Designing a minibinder for a bacterial acetyltransferase

The site on this bacterial acetyltransferase mixes greasy side chains with charged groups and exposed backbone. A binder has to cover the nonpolar surface while giving the polar atoms it buries new partners in place of water.

The target sequence is: MKITETQANTQDAINLMEELSKSLEFITGDSGKNSFNSNDVSVPRSLFVVAYNEEGEAIGCGAIRPINEEVAEVKRMFAKTKAIGVGSEILHYLENGAKKLGYSALWLETRLINERAVRFYEKNGYHRISNYGKYVNKPEAVCFEKNIIMDLKGNY

The starting minibinder, 65 residues long, is: SNFDDYDEETLNEQAEQLFEAIRGGASVEEIKRLMAEFERGMSPAQRERLLRLFKEAIQQNMFEQ

Predicted structure:
Amino acid sequence: MKITETQANTQDAINLMEELSKSLEFITGDSGKNSFNSNDVSVPRSLFVVAYNEEGEAIGCGAIRPINEEVAEVKRMFAKTKAIGVGSEILHYLENGAKKLGYSALWLETRLINERAVRFYEKNGYHRISNYGKYVNKPEAVCFEKNIIMDLKGNY
Amino acid sequence: SNFDDYDEETLNEQAEQLFEAIRGGASVEEIKRLMAEFERGMSPAQRERLLRLFKEAIQQNMFEQ
């Protein structure tokens, strides 16, 4: 598997995000299109990636965008079912990218009904936080945080 | 007799067709239209079961806003 930093307007990125948006529409009632713009990852300290399998097929994507100097937000995470571990590898890539860009934490929101996503983030070391930003007073939303400041031992 | 057996197998097949429509690039409106066609003549319980099966098929993928 190869993770490539790309623009969100490439055909592979568009195709992946369209499948994601349709899936979210039917699972949660909210495609997520209004909460993400391709320009969000055209700004400084942002990142968009696509994962490719060994056949060159695009099998997942993800993004980070700045919330403030210390916090970036994870957006547009998608991994196809056949691609075991792809979601975790994309997320770890974005976490390392966020560290290099100088962030100390990653935040994200998903829907409580999106149980696969909730379990995925919990398994990857994210903990629940109070809802932030536009998610305040939205009981269907669950917000997560992971602190990404490495100590000098840097692993585990 | 055969209506319960056919209903479950048919519902599974319809749920898979809806999921494959997502993957094949159908618009949300086209998928909704196909759902409405499948739901014609269904009971409320059958409609709820179809929707659950469709969501289960989607949830084979990991996805996030």
């Amino acid at each position: 598997m190869k993770i490539t930093e790309t623009q969100a307007n490439t055909q592979d990125a568009i195709n992946l995000m369209e499948e994601l948006s349709k899936s979210l529409e039917f699972i949660t009632g909210d495609s997520g299109k209004n909460s993400f713009n391709s320009n969000d990852v055209s700004v400084p300290r942002s990142l968009f990636v696509v994962a490719y399998n060994e056949e060159g097929e695009a099998i997942g994507c993800g993004a980070i965008r700045p919330i403030n100097e210390e916090v970036a937000e994870v957006k547009r995470m998608f991994a196809k079912t056949k691609a075991i571990g792809v979601g975790s590898e994309i997320l770890h890539y974005l976490e390392n990218g966020a560290k290099k860009l100088g962030y100390s934490a990653l935040w994200l929101e998903t829907r409580l009904i999106n149980e696969r996503a909730v379990r995925f983030y919990e398994k990857n070391g994210y903990h629940r936080i109070s809802n932030y930003g536009k998610y305040v007073n939205k009981p269907e939303a669950v917000c997560f945080e992971k602190n990404i400041i490495m100590d000098l031992k840097g692993n585990y | 007799s055969n209506f319960d057996d056919y209903d479950e197998e048919t519902l599974n097949e319809q749920a898979e067709q809806l999921f494959e429509a997502i993957r094949g690039g159908a618009s949300v409106e086209e998928i909704k239209r196909l759902m409405a066609e499948f739901e014609r003549g269904m009971s409320p319980a059958q409609r709820e079961r179809l929707l659950r099966l469709f969501k289960e098929a989607i949830q084979q993928n990991m996805f996030e806003q």

All structures and outcomes here are computed predictions, and none comes from an experiment.

At the start, the binder's second and third helices gather around the target's Phe26 and Ile27, and its tail runs along target residues Arg76 to Ala79. Each candidate mutates the working design, meaning the best binder so far. Mutated residues always belong to the binder, and the partners they touch belong to the target.

The first candidate combines Ile22→Thr and Gln65→Asn. Ile22, in the first helix, rests against Glu19 and Lys22, while the terminal Gln65 pairs backbones with Arg76. The prediction is that this variant may well bind more tightly than the start, and it becomes the working design. Thr22 keeps touching Lys22 and adds a backbone hydrogen bond to it, and Asn65 hydrogen-bonds to Ser35 and Arg76. These bonds may outweigh the loss of binder Arg23's salt bridge to Glu19.

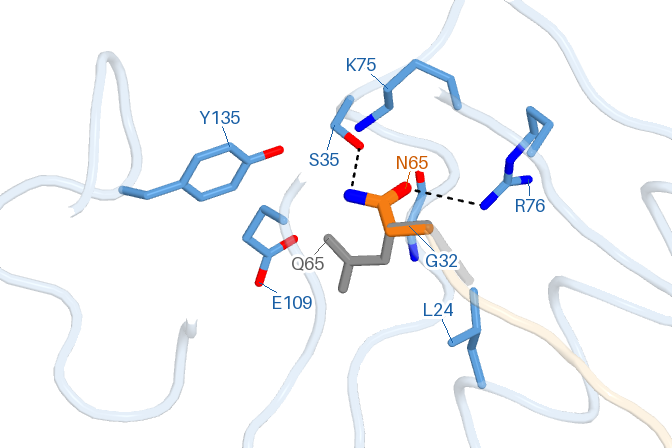
Gln65→Asn, with the old side chain gray, the new one orange, and target residues including Ser35 and Arg76 blue. Here and below, any dashes link polar atoms that lie close in one sampled model; the discussion ignores those that don't recur across predictions.

Next come Gln17→Ala, Met62→Glu, Phe63→Leu and Glu64→Val. Gln17 has no lasting contact. Met62 touches Met77, Phe120 and Tyr121 and pairs backbones with Ala79. Phe63 covers Leu20, Ser23, Leu24, Ile27 and Phe78, and Glu64 bonds to Met77 and Tyr121. Set against the working design, this variant shows far superior predicted binding, and all four mutations are carried forward.

The tail appears to slide by one residue. Leu63 now pairs with Ala79 and lies against Arg116, Ala117 and Phe120, while Val64 takes over the patch of Leu20, Leu24, Ile27 and Phe78. Glu62 hydrogen-bonds to Ser23, leans on Phe78 and Lys80, and makes a backbone bond to Arg116. Binder Gln59 gains hydrogen bonds to Asn114 and Arg116. The new register plausibly matches greasy and polar groups better, though no single mutation can take the credit.

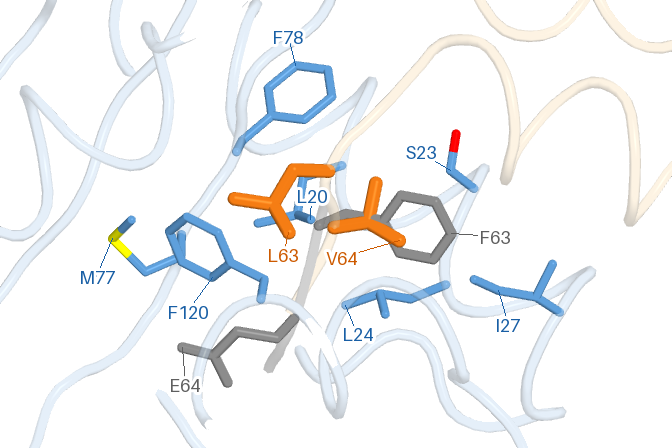
Glu64→Val and Phe63→Leu, with target Leu20, Leu24, Ile27 and Phe120.

Phe54→Leu and Asn61→Phe alter the third helix, where Phe54 touches Phe26 and Asn61 touches Lys82. Predicted engagement of the target wanes sharply. The model cannot place this binder reliably, so there are no contacts to explain the loss.

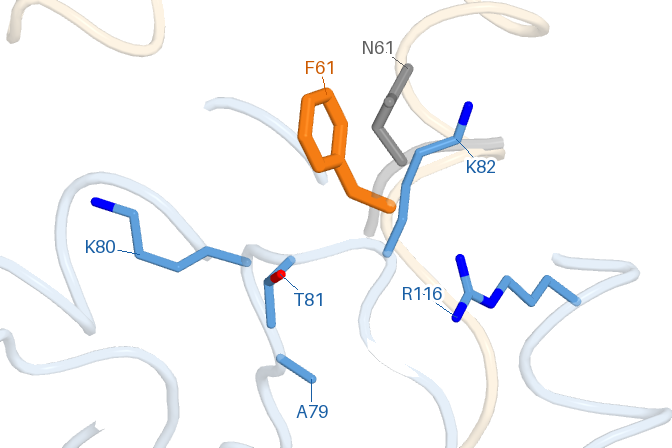
Asn61→Phe overlaid on the earlier pose, near target Lys80 and Lys82.

Another candidate carries Lys55→Arg, Gln59→Tyr, Glu62→Asp and Leu63→Met. Lys55 lies across Phe26 and Ile27, Gln59 bonds to Asn114 and Arg116, Glu62 bonds to Ser23, and Leu63 meets Arg116, Ala117 and Phe120. In the model, these mutations likely disfavor complex formation by a wide margin. Tyr59 bonds to the Ile113 backbone but loses Asn114, Asp62 keeps only Phe78, and Met63 lets go of Arg116 and Ala117. A looser hold around the start of the tail may be the cause.

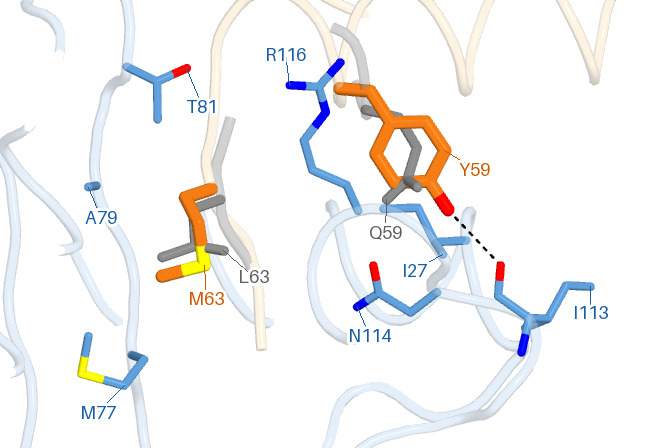
Leu63→Met and Gln59→Tyr, with target Ala79, Ile113, Asn114 and Arg116.

Consider Lys32→Arg, Gln60→Asn, Asn61→His and Glu62→Leu. Lys32 touches Phe26, Gln60 grazes Lys82 and Arg116, Asn61 meets Lys82, and Glu62 bonds to Ser23. By the model's reckoning, this is a much weaker binder than the working design. Arg32 forms a salt bridge with Glu25 and His61 bonds to the Lys80 backbone, but Leu62 moves to Ala79 and Phe120, and binder Gln59 loses hydrogen bonds. Added surface contacts apparently cannot repay a displaced tail.

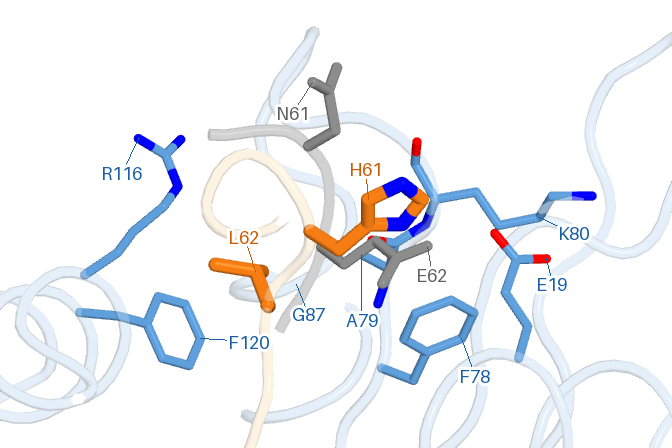
Glu62→Leu and Asn61→His near target Ala79, Lys80 and Phe120, with the old binder overlaid on the new pose.

Ile58→Val and Glu62→Lys change two neighbors of the target's Ser23, with Ile58 also touching Ile27. This variant may well bind far less tightly, according to the prediction. No dependable complex emerges, but a lysine at 62 could be repelled by the target's Lys80 and Arg116, and valine offers less packing surface.

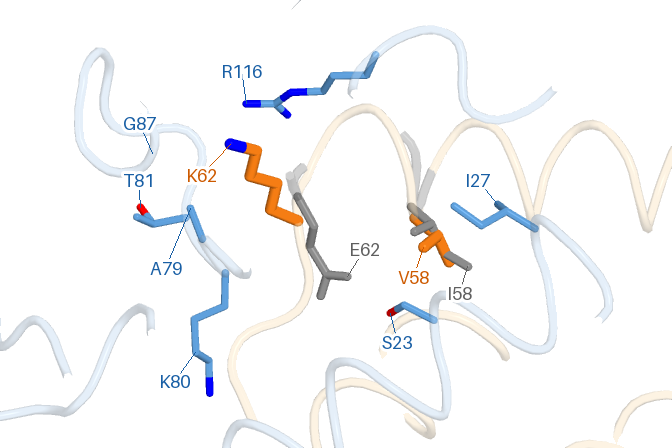
Glu62→Lys and Ile58→Val overlaid on the earlier pose, with target Ser23, Ile27 and Lys80.

Val28→Thr, Phe54→Leu, Leu63→Phe and Asn65→Arg arrive together. Val28 touches Lys22, Glu25 and Phe26, Phe54 meets Phe26, and Leu63 sits against Phe120. Asn65 by now pairs backbones with Met77 and hydrogen-bonds to Thr110, Tyr121 and the Glu109 backbone. Compared with the working design, computed binding proves far inferior. The binder's position is uncertain, so crowding by the two larger tail residues is only a guess.

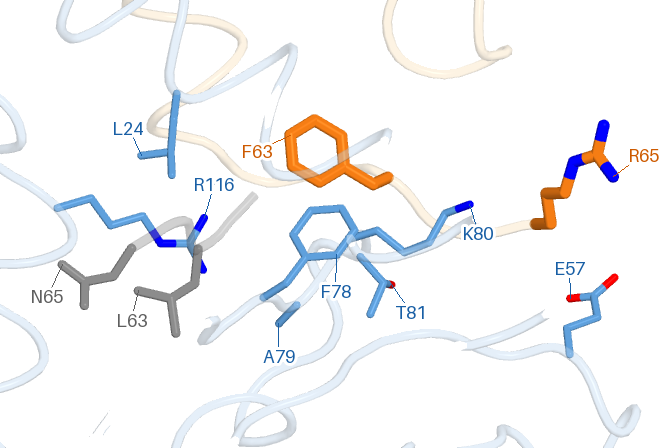
Asn65→Arg and Leu63→Phe overlaid on the earlier pose, with target Phe78, Ala79 and Arg116.

The next set is Ala21→Arg, Val28→Ala, Phe54→Ile and Glu62→Asp. Ala21 brushes Lys22, Val28 and Phe54 both meet Phe26, and Glu62 reaches Ser23. Modelled engagement falls steeply. Arg21 finds no stable partner, and although Ile54 still touches Phe26, Ala28 and binder Lys32 no longer do. Asp62, one carbon shorter than glutamate, again misses Ser23. Both the thinner packing and the missing bond could contribute.

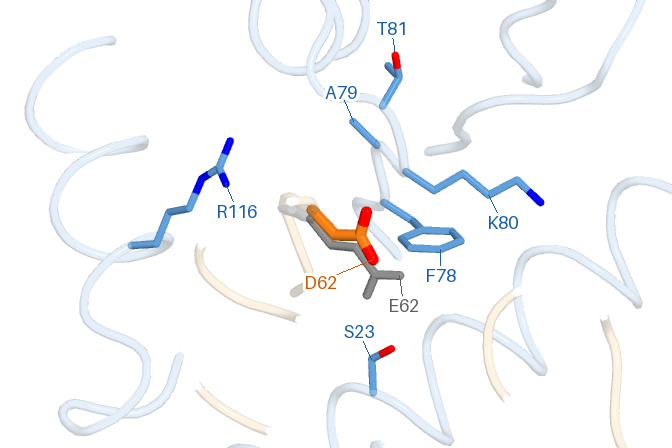
Glu62→Asp, with target Ser23, Phe78, Lys80 and Arg116.

Leu11→Lys and Glu62→Val replace a first-helix residue with no lasting target contact and the partner of Ser23. The pair is predicted to disfavor complex formation strongly, and no trustworthy arrangement results. Valine's side chain cannot hydrogen-bond, though a charge at 11 might also disturb the binder's own fold.

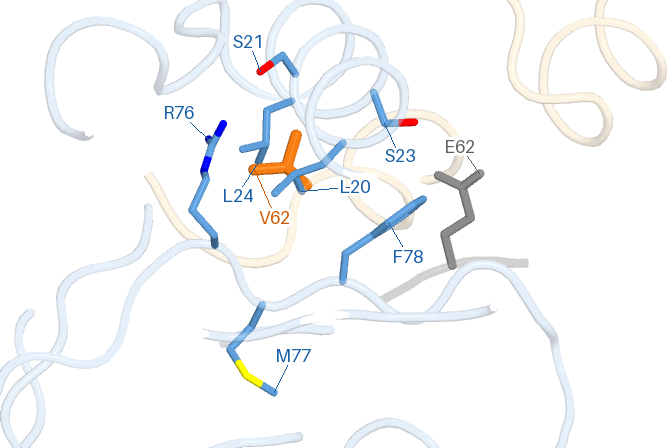
Glu62→Val overlaid on the earlier pose, with target Leu20, Ser23 and Phe78.

Asn61→Trp and Glu62→Leu change adjacent residues that rest on Lys82 and on Phe78 and Lys80, respectively. The model rates this a far weaker binder and leaves its placement unresolved. Two greasy side chains may suit this lysine-rich edge poorly.

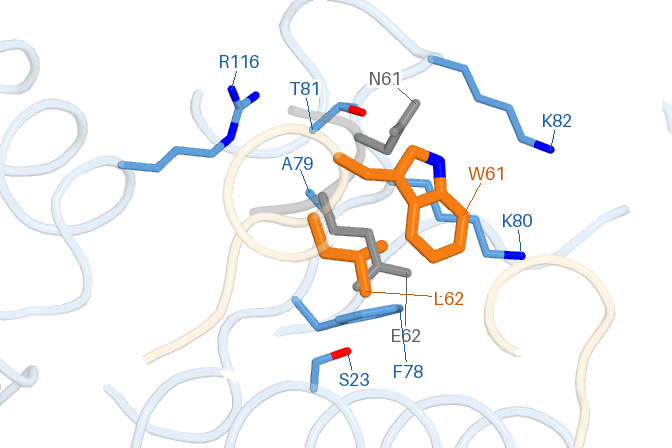
Glu62→Leu and Asn61→Trp, with target Ser23, Lys80 and Lys82.

Now take Arg23→Val, Gly25→Ser, Gln59→Lys and Val64→Ile. Arg23 skims Glu19 and Lys80, Gly25 skims Lys22, Gln59 bonds to Asn114 and Arg116, and Val64 occupies the patch around Leu20 and Leu24. This variant is expected to bind much less tightly than the working design. Its contacts cannot be read with confidence, but a positive charge near Arg116 and extra bulk in the patch are possible causes.

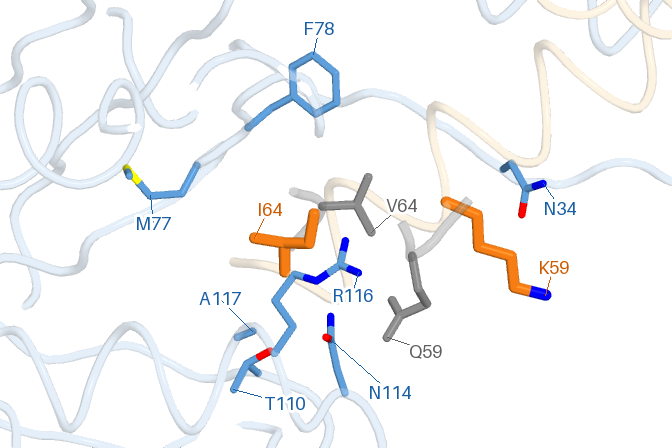
Val64→Ile and Gln59→Lys, with target Phe78, Asn114 and Arg116.

Arg23→Leu and Glu62→Leu replace a light contact with Glu19 and Lys80 and the side chain bonded to Ser23. Beside the working design, predicted binding is greatly inferior. The model settles on no clear complex, although the result fits a need for glutamate at 62.

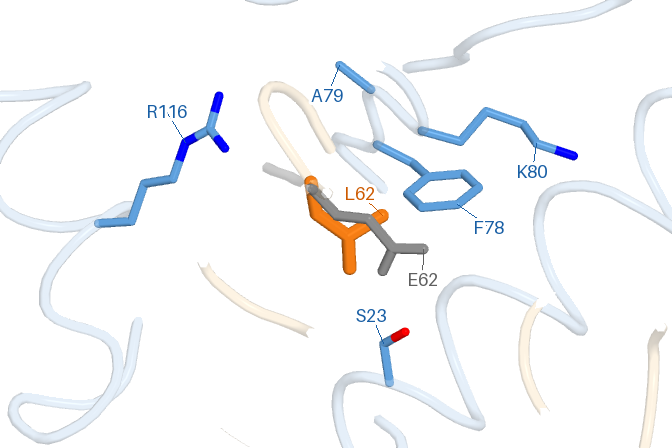
Glu62→Leu overlaid on the earlier pose, with target Ser23, Phe78 and Lys80.

A further candidate has Ala26→Val, Ile31→Leu, Lys55→Arg and Asn65→Phe. Ala26 makes a backbone bond to Lys22, Ile31 and Lys55 touch the target's Phe26, and Asn65 bonds to Thr110 and Tyr121. Computed engagement drops heavily, with no reliable structure to inspect. Phenylalanine cannot reproduce the hydrogen bonds of asparagine's amide, which may be part of the reason.

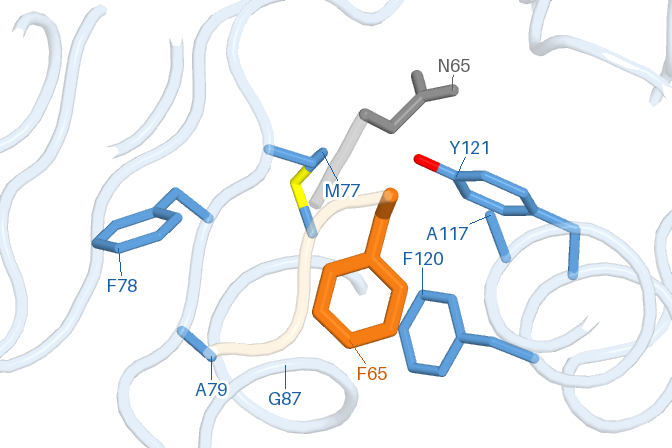
Asn65→Phe, with target Met77, Phe120 and Tyr121.

Lys32→Tyr, Met35→Tyr, Gln59→Glu and Val64→Leu act on three areas. Lys32 and Met35 touch Phe26, Gln59 bonds to Asn114 and Arg116, and Val64 lies against Leu20 and Leu24. Together they likely disfavor complex formation severely in the model, which finds no convincing fit. The larger side chains may crowd the interface, but the cause remains open.

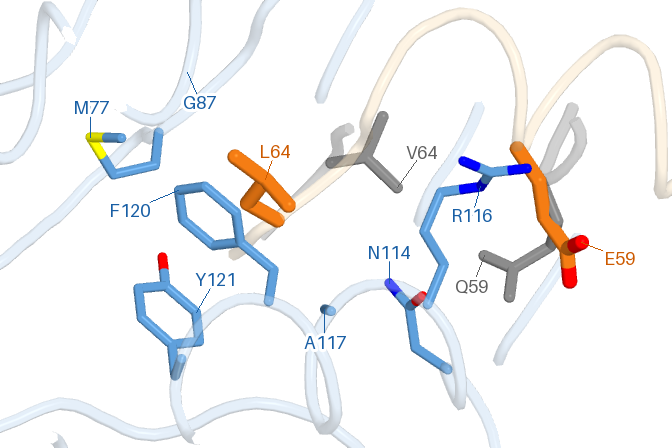
Val64→Leu and Gln59→Glu, with target Asn114, Arg116 and Phe120.

Lys55→Ile and Glu62→Thr replace a residue lying over Phe26 and Ile27 and the one reaching Ser23. By the model's estimate, the variant is a much weaker binder. Ile55 keeps both contacts, whereas Thr62 touches Phe78 and Lys80 without bonding to Ser23. Binder Gln59 also loses bonds to Asn114 and the Arg116 backbone, and a restored salt bridge from binder Arg23 to Glu19 does not compensate. Polarity at 62 seems insufficient without reach or charge.

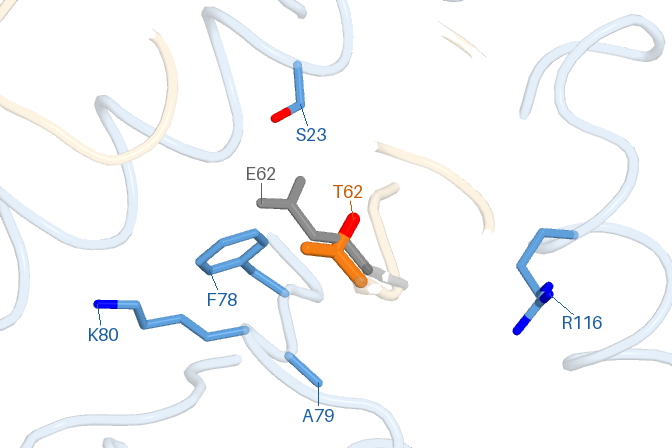
Glu62→Thr, with target Ser23, Phe78 and Lys80.

Ala21→Glu and Glu62→Ala change a residue that only brushes Lys22 and one that contacts Ser23, Phe78, Lys80 and Arg116. Set against the working design, modelled binding is far inferior, and the binder has no well-defined position. Since residue 21 is peripheral, losing Glu62 is the likelier cause, though the two are not tested separately.

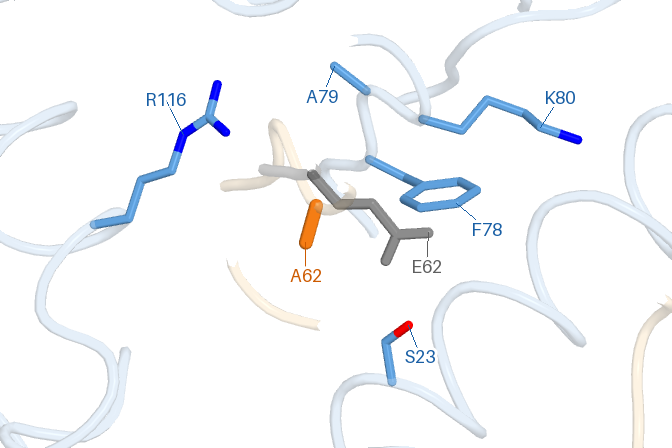
Glu62→Ala overlaid on the earlier pose, with target Ser23, Lys80 and Arg116.

The best design overall is the second candidate, predicted to bind far better than the start and with a confidently modelled interface. It carries Gln17→Ala, Ile22→Thr, Met62→Glu, Phe63→Leu, Glu64→Val and Gln65→Asn.

Its sequence is: SNFDDYDEETLNEQAEALFEATRGGASVEEIKRLMAEFERGMSPAQRERLLRLFKEAIQQNELVN

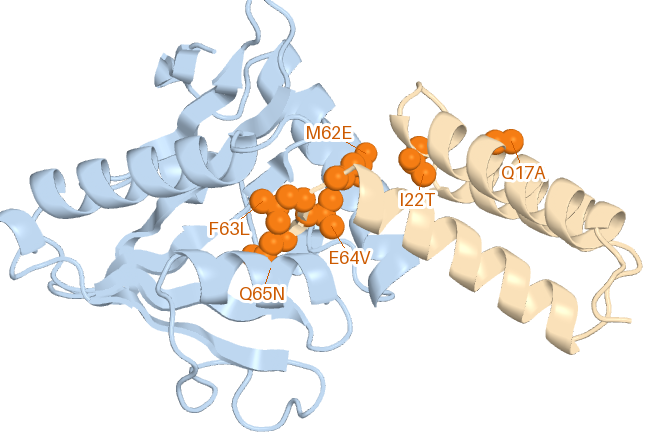
The whole final complex, with the target pale blue, the binder pale orange, and side chains that differ from the start as orange spheres.

For this target, the predictions favor a tail that pairs with the backbone of Met77 and Ala79 and suits each side chain to its surroundings. That means glutamate at binder position 62 to reach Ser23 beside Lys80, leucine at 63 against Ala117 and Phe120, compact valine at 64 in the Leu20 and Leu24 patch, and a small amide at 65 for Thr110 and Tyr121. They also favor keeping binder Gln59 bonded to Asn114 and Arg116, and nonpolar surface from binder positions 28, 31, 32, 35, 54, 55 and 58 around the target's Phe26 and Ile27.

Because the mutations come in groups, each preference is an inference, the best supported being Glu62. The predictions argue against replacing that glutamate, enlarging the tail's side chains, thinning the packing around Phe26, or counting on surface salt bridges to make up for lost hydrogen bonds.